# Tuning a nanobody against a CMP/dCMP-type deaminase domain

The target is a CMP/dCMP-type deaminase domain-containing protein from the Terrabacteria group. The nanobody's site spans the target's N-terminal helix and nearby strands and loops, a surface that mixes hydrophobic and polar groups.

Target sequence: MDFQLLIDAAKQKLGFRQLSQFAEAGSVAAALATADGQIYTGICIDTSCSMGFCAEQAAAAQMITDGQQRVLQMVAINSAGEPIPPCGRCHEFISQLDPTNHNTQVMIAAGKIMTLEELLPVDWKASK

Starting nanobody: AVQLQASGGGFVQPGGSLRLSCAASGFTIKHRLIGWFRQAPGKEREFVSAILVIADITYYADSVKGRFTISRDNSKNTVYLQMNSLRAEDTATYYCARLLVVYSSPDFGPEDADVWGQGTQVTVSS

Modelled complex:
């Protein structure tokens, strides 16, 4: 599965922005595709008092607002435009939105794709 | 109902210009990849241009680069194709389409579309 459209979309949103002396954004960008073929983008927000959001969460919030919850593909990119793995918060956040998101295809590095289930192999919600 | 309505075709002399419109209803274009294809008589439908609306990323076939410009107006839920410096080989029926994002390659074919508009005829002749 090719992620180039998502990477391109994330790159268009990427870019550091100073919002105020207490907040900055955009050193990481993300894109996701829904099961019905929509694309959402987001950028990270960093604040004093640690109230920031990951880029993946920002993209997902817009998706959820539009009534979608199933993520087919997801990628985040760093300030150099390189794919990076999602943080643990983003794993957990996306996994909780819909049971089928265990199958979400995540690009963790150039040419490396894993499912969200593979990235979260011991799920506290499903302990035996 | 999900629909695309293409319009703006016509007759024009070589070197002239036309602006095509693709109005969407039943969905919003903001989160979609919207494209234009064309089909000359006896030929297969070929890719012309596409726009990934949310990111304003545009794609063009080599044959139209520098002459055609794709754009959008989200408030009208409409995508446009400005065609300048028209040539006889641009004569075709032009179709707008909603493209599935499953392929991230700019190598778009007709099989990538899940919704088609009706065609609008562009004829370039002296």

All structures and effects on binding described here are computed, not measured. Residues are numbered sequentially along each chain, without an antibody numbering scheme.

In the starting model, the nanobody's CDR1 loop lies along target residues Asp36 to Tyr40. CDR2 bridges that stretch and the helix, while CDR3 reaches target Leu5, Ile39 and Leu72. Each mutant is made from, and compared with, the current lead, meaning the best design so far.

## I54N

I54N, in CDR2, ranks far worse than the starting design. Binder Ile54 rests against target Ile39 and Tyr40, and its backbone hydrogen-bonds to target Lys13. With asparagine, the nanobody can no longer be placed reliably. The two side chains are similar in size, so the likely problem is a polar amide facing a hydrophobic patch.

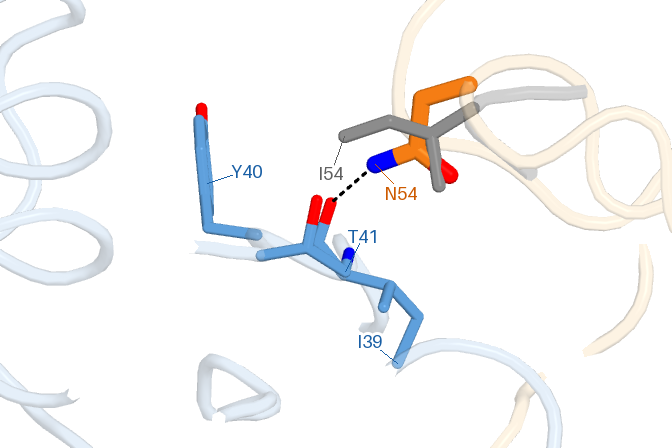
I54N beside target Ile39, Tyr40 and Thr41, with the old side chain gray, the new one orange and target residues blue, as in every close-up. These views use one predicted model apiece and draw its polar contacts as dashes; a bond that most other predictions lack is treated as absent in the text.

## H31N

Predicted affinity increases with H31N, in CDR1, and this mutant becomes the current lead. Like histidine, binder Asn31 lies against target Gln38 and Tyr40 and hydrogen-bonds to the backbone of target Ile39 through both its backbone and its side chain.

The hydrogen bond to target Asp66 disappears, as does the contact of binder Val101 with target Ile39. In exchange, binder Tyr103 and Ser105 reach target Met1 and Asp2, respectively. The smaller amide may preserve the grip on the strand while letting CDR3 settle against the N-terminus.

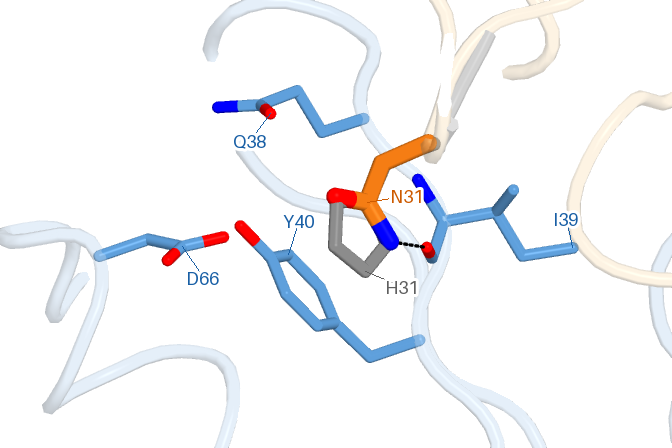
H31N with target Gln38, Ile39, Tyr40 and Asp66.

## R32I

R32I, in CDR1, scores far below the current lead. Binder Arg32 forms a salt bridge with target Asp36, hydrogen-bonds to its backbone and leans on target Gln38. The mutant yields no dependable model of the complex, plausibly because a short hydrocarbon offers neither arginine's reach nor its polar interactions.

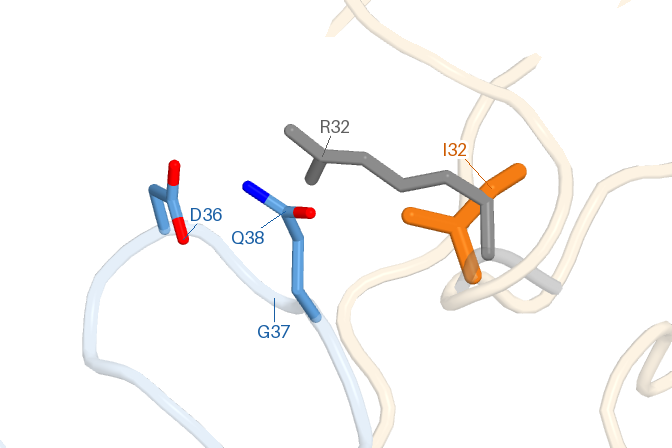
R32I near target Asp36, Gly37 and Gln38.

## V102L

The modelled interaction gets weaker with V102L, in CDR3. Binder Val102 touches target Leu72, whereas leucine meets target Gln73 instead. Binder Tyr103 and Ser105 also lose their contacts with target Met1 and Asp2, which suggests that one extra carbon is enough to shift the loop.

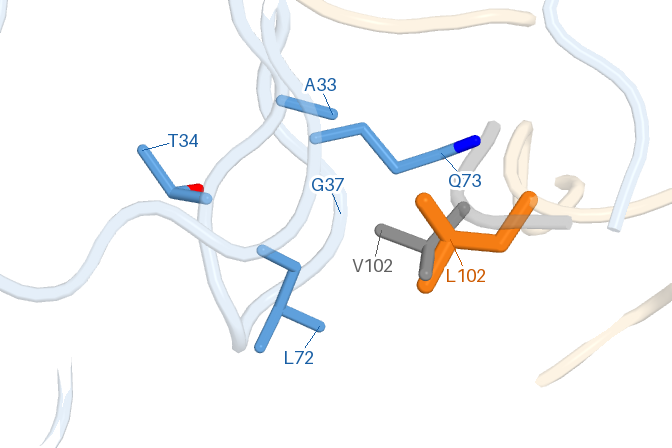
V102L among target Ala33, Thr34, Gly37, Leu72 and Gln73.

## R32Y

With R32Y, the design ranks far worse. Where binder Arg32 engages target Asp36 and Gln38, tyrosine leaves the whole binding geometry uncertain. Tyrosine is large and can donate a hydrogen bond, so taken with R32I, this points to a need for arginine's charge or flexible reach.

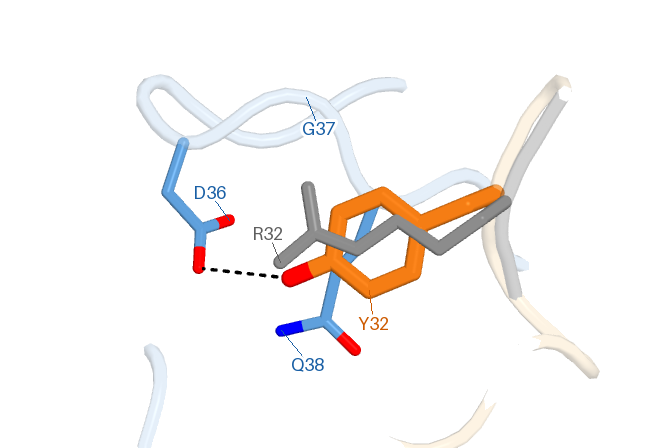
R32Y beside target Asp36, Gly37 and Gln38.

## L33W

Predicted affinity decreases sharply with L33W, in CDR1. Binder Leu33 only grazes target Leu5, yet with tryptophan no convincing arrangement of the two proteins emerges. So faint a contact does not explain the result. The bulky indole may disturb the surrounding loops.

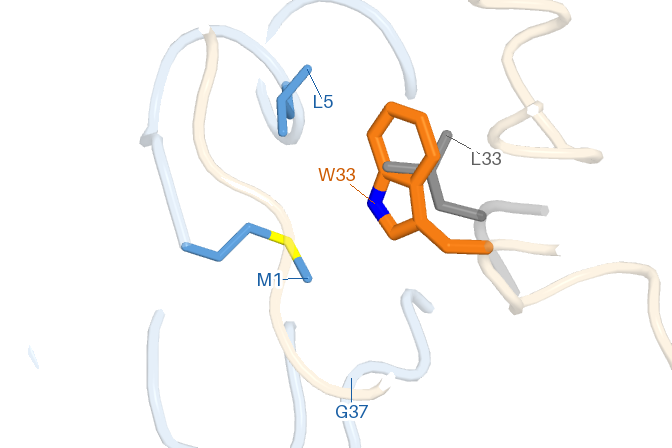
L33W with target Met1, Leu5 and Gly37.

## F108I

The CDR3 change F108I scores far below the current lead. Binder Phe108 sits against target Leu5, while the isoleucine mutant has no trustworthy placement. Hydrophobicity alone seems insufficient: a broad, flat ring may cover the leucine in a way that a shorter, branched chain cannot.

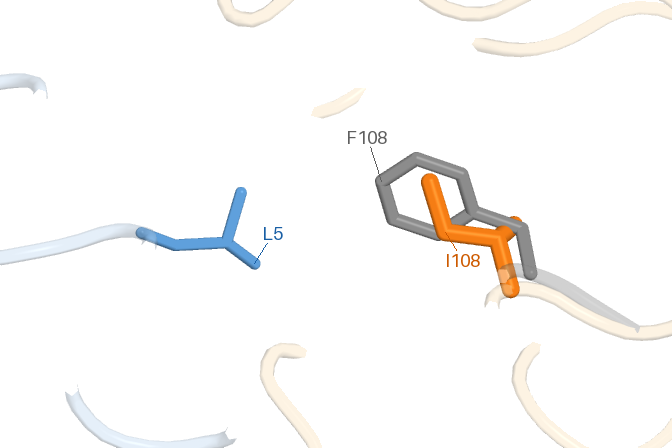
F108I next to target Leu5.

## N31S

N31S makes the modelled interaction much weaker. Binder Asn31 bonds to the backbone of target Ile39 and contacts target Gln38 and Tyr40, but with serine the complex is poorly defined. Histidine and asparagine both reach that backbone with their side chains, and serine is probably too short to do the same.

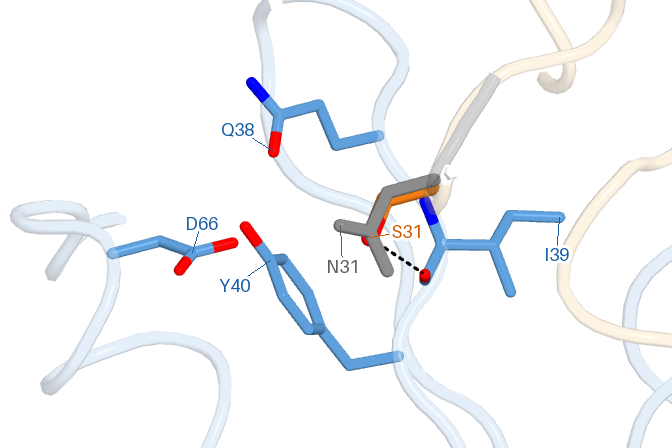
N31S with target Gln38, Ile39, Tyr40 and Asp66.

## L33R

L33R ranks far worse than the current lead. Arginine replaces a leucine that hardly reaches target Leu5, and the nanobody's position becomes uncertain. Both replacements tried here are larger than leucine, so space may be tight, and a charge among hydrophobic neighbours could add to the cost.

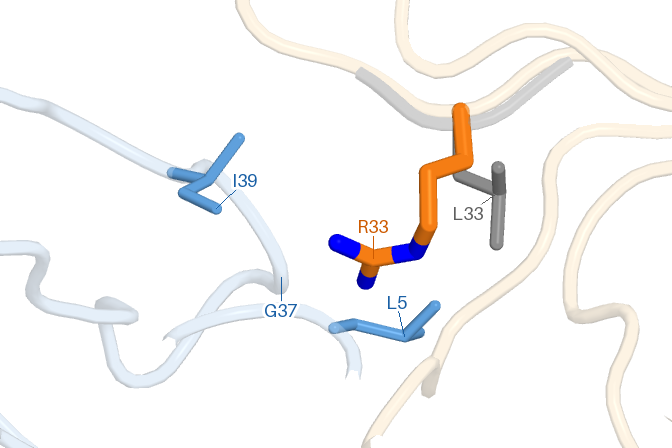
L33R overlaid on the earlier design's pose, with target Leu5, Gly37 and Ile39.

## Y103F

Y103F, in CDR3, scores above the current lead and is carried forward with H31N. Binder Phe103 keeps tyrosine's contact with target Met1 and its backbone hydrogen bond to target Gln73, and now also nestles against Gln73 and target Gln105.

Elsewhere, binder Tyr59 gains a hydrogen bond to target Asp8, and binder Ser104 meets target Leu5. A hydroxyl is costly to bury without a partner, so removing it may let the ring sit closer.

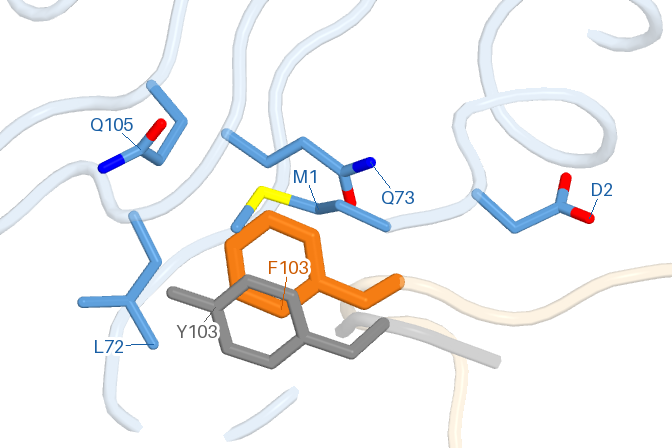
Y103F among target Met1, Asp2, Leu72, Gln73 and Gln105.

## I57V

The modelled interaction gets stronger with I57V, in CDR2, so the change joins the current lead. Binder Val57 touches Asp8 and Gln12 on the target helix, just as isoleucine does, so the contacts do not explain the gain. A smaller hydrophobic group may simply sit more easily beside these polar residues.

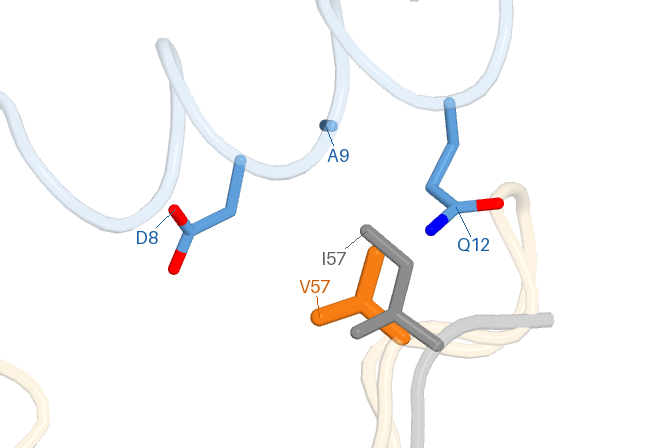
I57V beside target Asp8, Ala9 and Gln12.

## V102L on H31N+I57V+Y103F

In this updated background, V102L ranks far worse than the current lead. Leucine now retains valine's contact with target Leu72, but neighbouring binder Phe103 loses its contacts with target Met1 and Gln73, including the backbone hydrogen bond. In both backgrounds, the longer side chain appears to pull the next residue out of place.

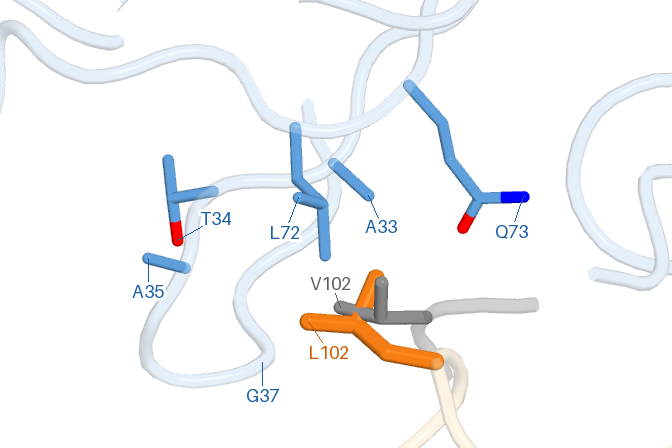
V102L with target Ala33, Thr34, Ala35, Gly37, Leu72 and Gln73.

## P106L

Predicted affinity decreases with P106L, in CDR3. Leucine keeps proline's contacts with target Gln4 and Leu5, but the interface rearranges around it. Binder Leu52 and Val101 gain contact with target Leu5, and Val101 also with target Ile39.

Meanwhile, binder Ile54, Ser105 and Phe108 part from target Tyr40, Asp2 and Leu5, respectively. Proline restricts the backbone and probably holds CDR3 in a shape worth more than the new contacts.

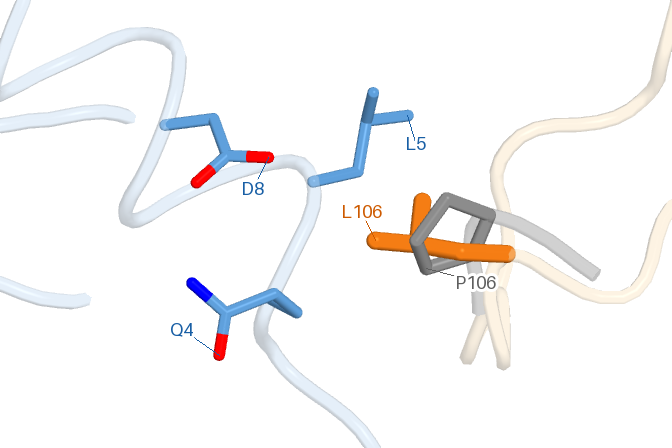
P106L near target Gln4, Leu5 and Asp8.

## F108D

F108D leaves the modelled interaction much weaker. Unlike the ring that lies on target Leu5, aspartate makes no lasting contact with the target. Binder Leu52 picks up target Leu5, but binder Val102 and Phe103 lose target Leu72 and Met1, and binder Arg32 loses a hydrogen bond that the current lead makes to the backbone of target Gly37. Together with F108I, this suggests that the ring supports the wider interface.

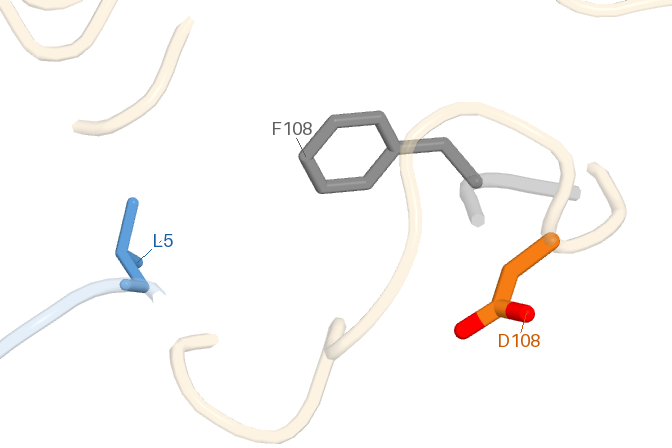
F108D next to target Leu5.

## Y59W

The CDR2 mutant Y59W scores far below the current lead. Binder Tyr59 both touches target Leu5 and hydrogen-bonds to target Asp8, whereas tryptophan gives no credible bound arrangement. Although still aromatic, it lacks the hydroxyl and may be too wide to fit against the helix.

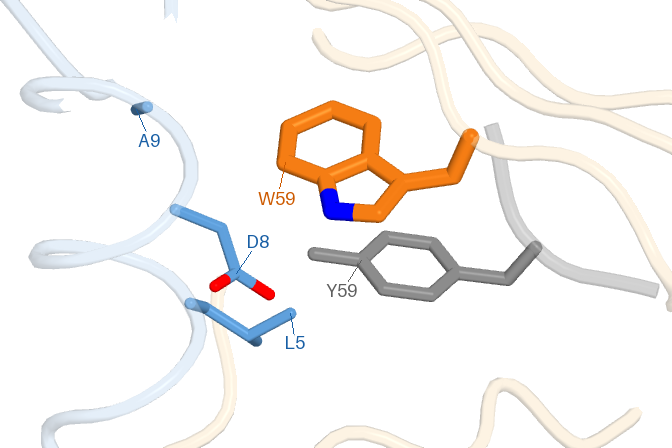
Y59W beside target Leu5, Asp8 and Ala9.

## S105N

With S105N, in CDR3, predicted affinity decreases steeply. Asparagine keeps serine's contact with target Asp2 and adds a hydrogen bond to it. However, binder Val101 moves from target Gly37 to target Leu5 and Ile39, binder Arg32 loses its bond to the Gly37 backbone, and binder Phe103 loses its backbone bond to target Gln73. The local gain seems to come at the expense of the overall fit.

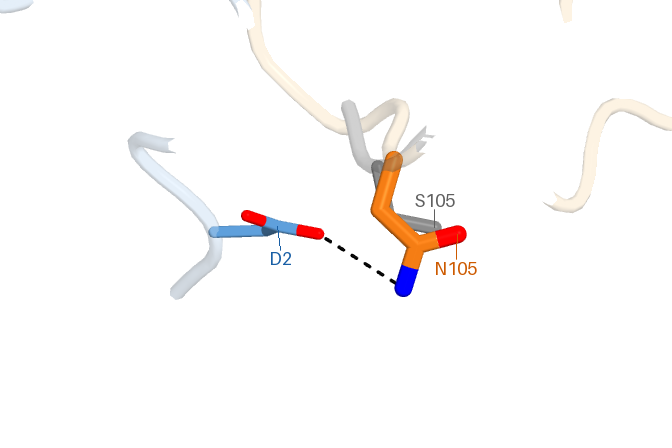
S105N next to target Asp2.

## L100N

L100N, in CDR3, ranks better and becomes the current lead. Leucine and asparagine alike make only glancing contact with target Leu5, but binder Leu52 now rests against that residue. The benefit may be indirect, through loop shape. The Leu52 contact also appears with P106L and F108D, so it does not guarantee a gain.

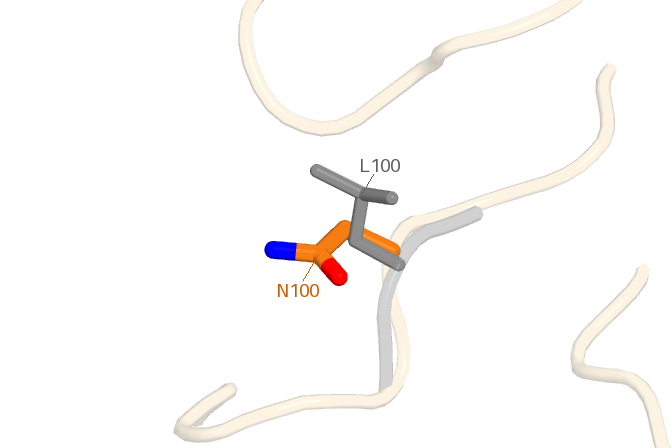
L100N, with no target residue close enough to be drawn.

## H31N+I57V+L100N+Y103F

The best design overall combines these four changes and ranks far better than the starting nanobody, with a confidently predicted interface.

Final nanobody: AVQLQASGGGFVQPGGSLRLSCAASGFTIKNRLIGWFRQAPGKEREFVSAILVIADVTYYADSVKGRFTISRDNSKNTVYLQMNSLRAEDTATYYCARLNVVFSSPDFGPEDADVWGQGTQVTVSS

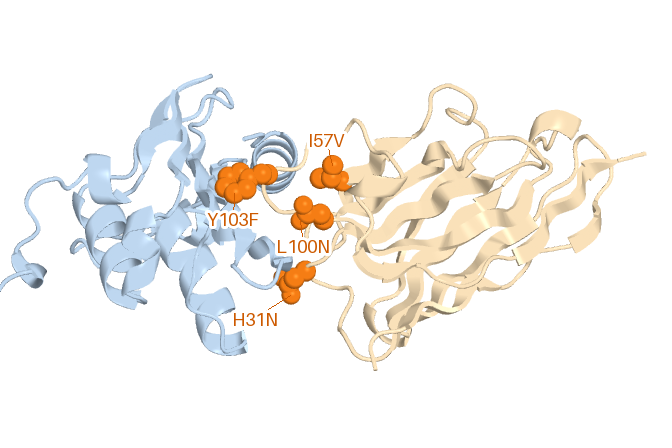
The whole final complex, with the target pale blue, the binder pale orange and side chains that differ from the start as orange spheres.

## What this target wants from a binder

Along target Asp36 to Tyr40, the predictions favor hydrogen bonds to the backbone, supplied by binder Asn31 and Arg32. In the final model, Arg32 bonds to the backbones of target Asp36 and Gly37 without its original salt bridge. Beside them, hydrophobic binder Leu52 and Ile54 cover target Ile39.

On the helix, the models favor surrounding target Leu5 with binder Leu52, Tyr59, Ser104, Pro106 and Phe108, with Tyr59 also bonding to target Asp8 and a compact valine at binder position 57. Toward the target's Leu72, Gln73 and N-terminus, they prefer a small hydrophobic Val102, a hydroxyl-free Phe103 and a small polar Ser105 on the binder. Asparagine is preferred to leucine at binder position 100.

The predictions argue against extra bulk at binder positions 33, 59, 102 and 105, a polar residue at 54, serine at 31, and giving up Arg32, Pro106 or the ring of Phe108. Overall, they favor slightly smaller side chains at a few positions, provided the backbone hydrogen bonds and hydrophobic anchors stay in place.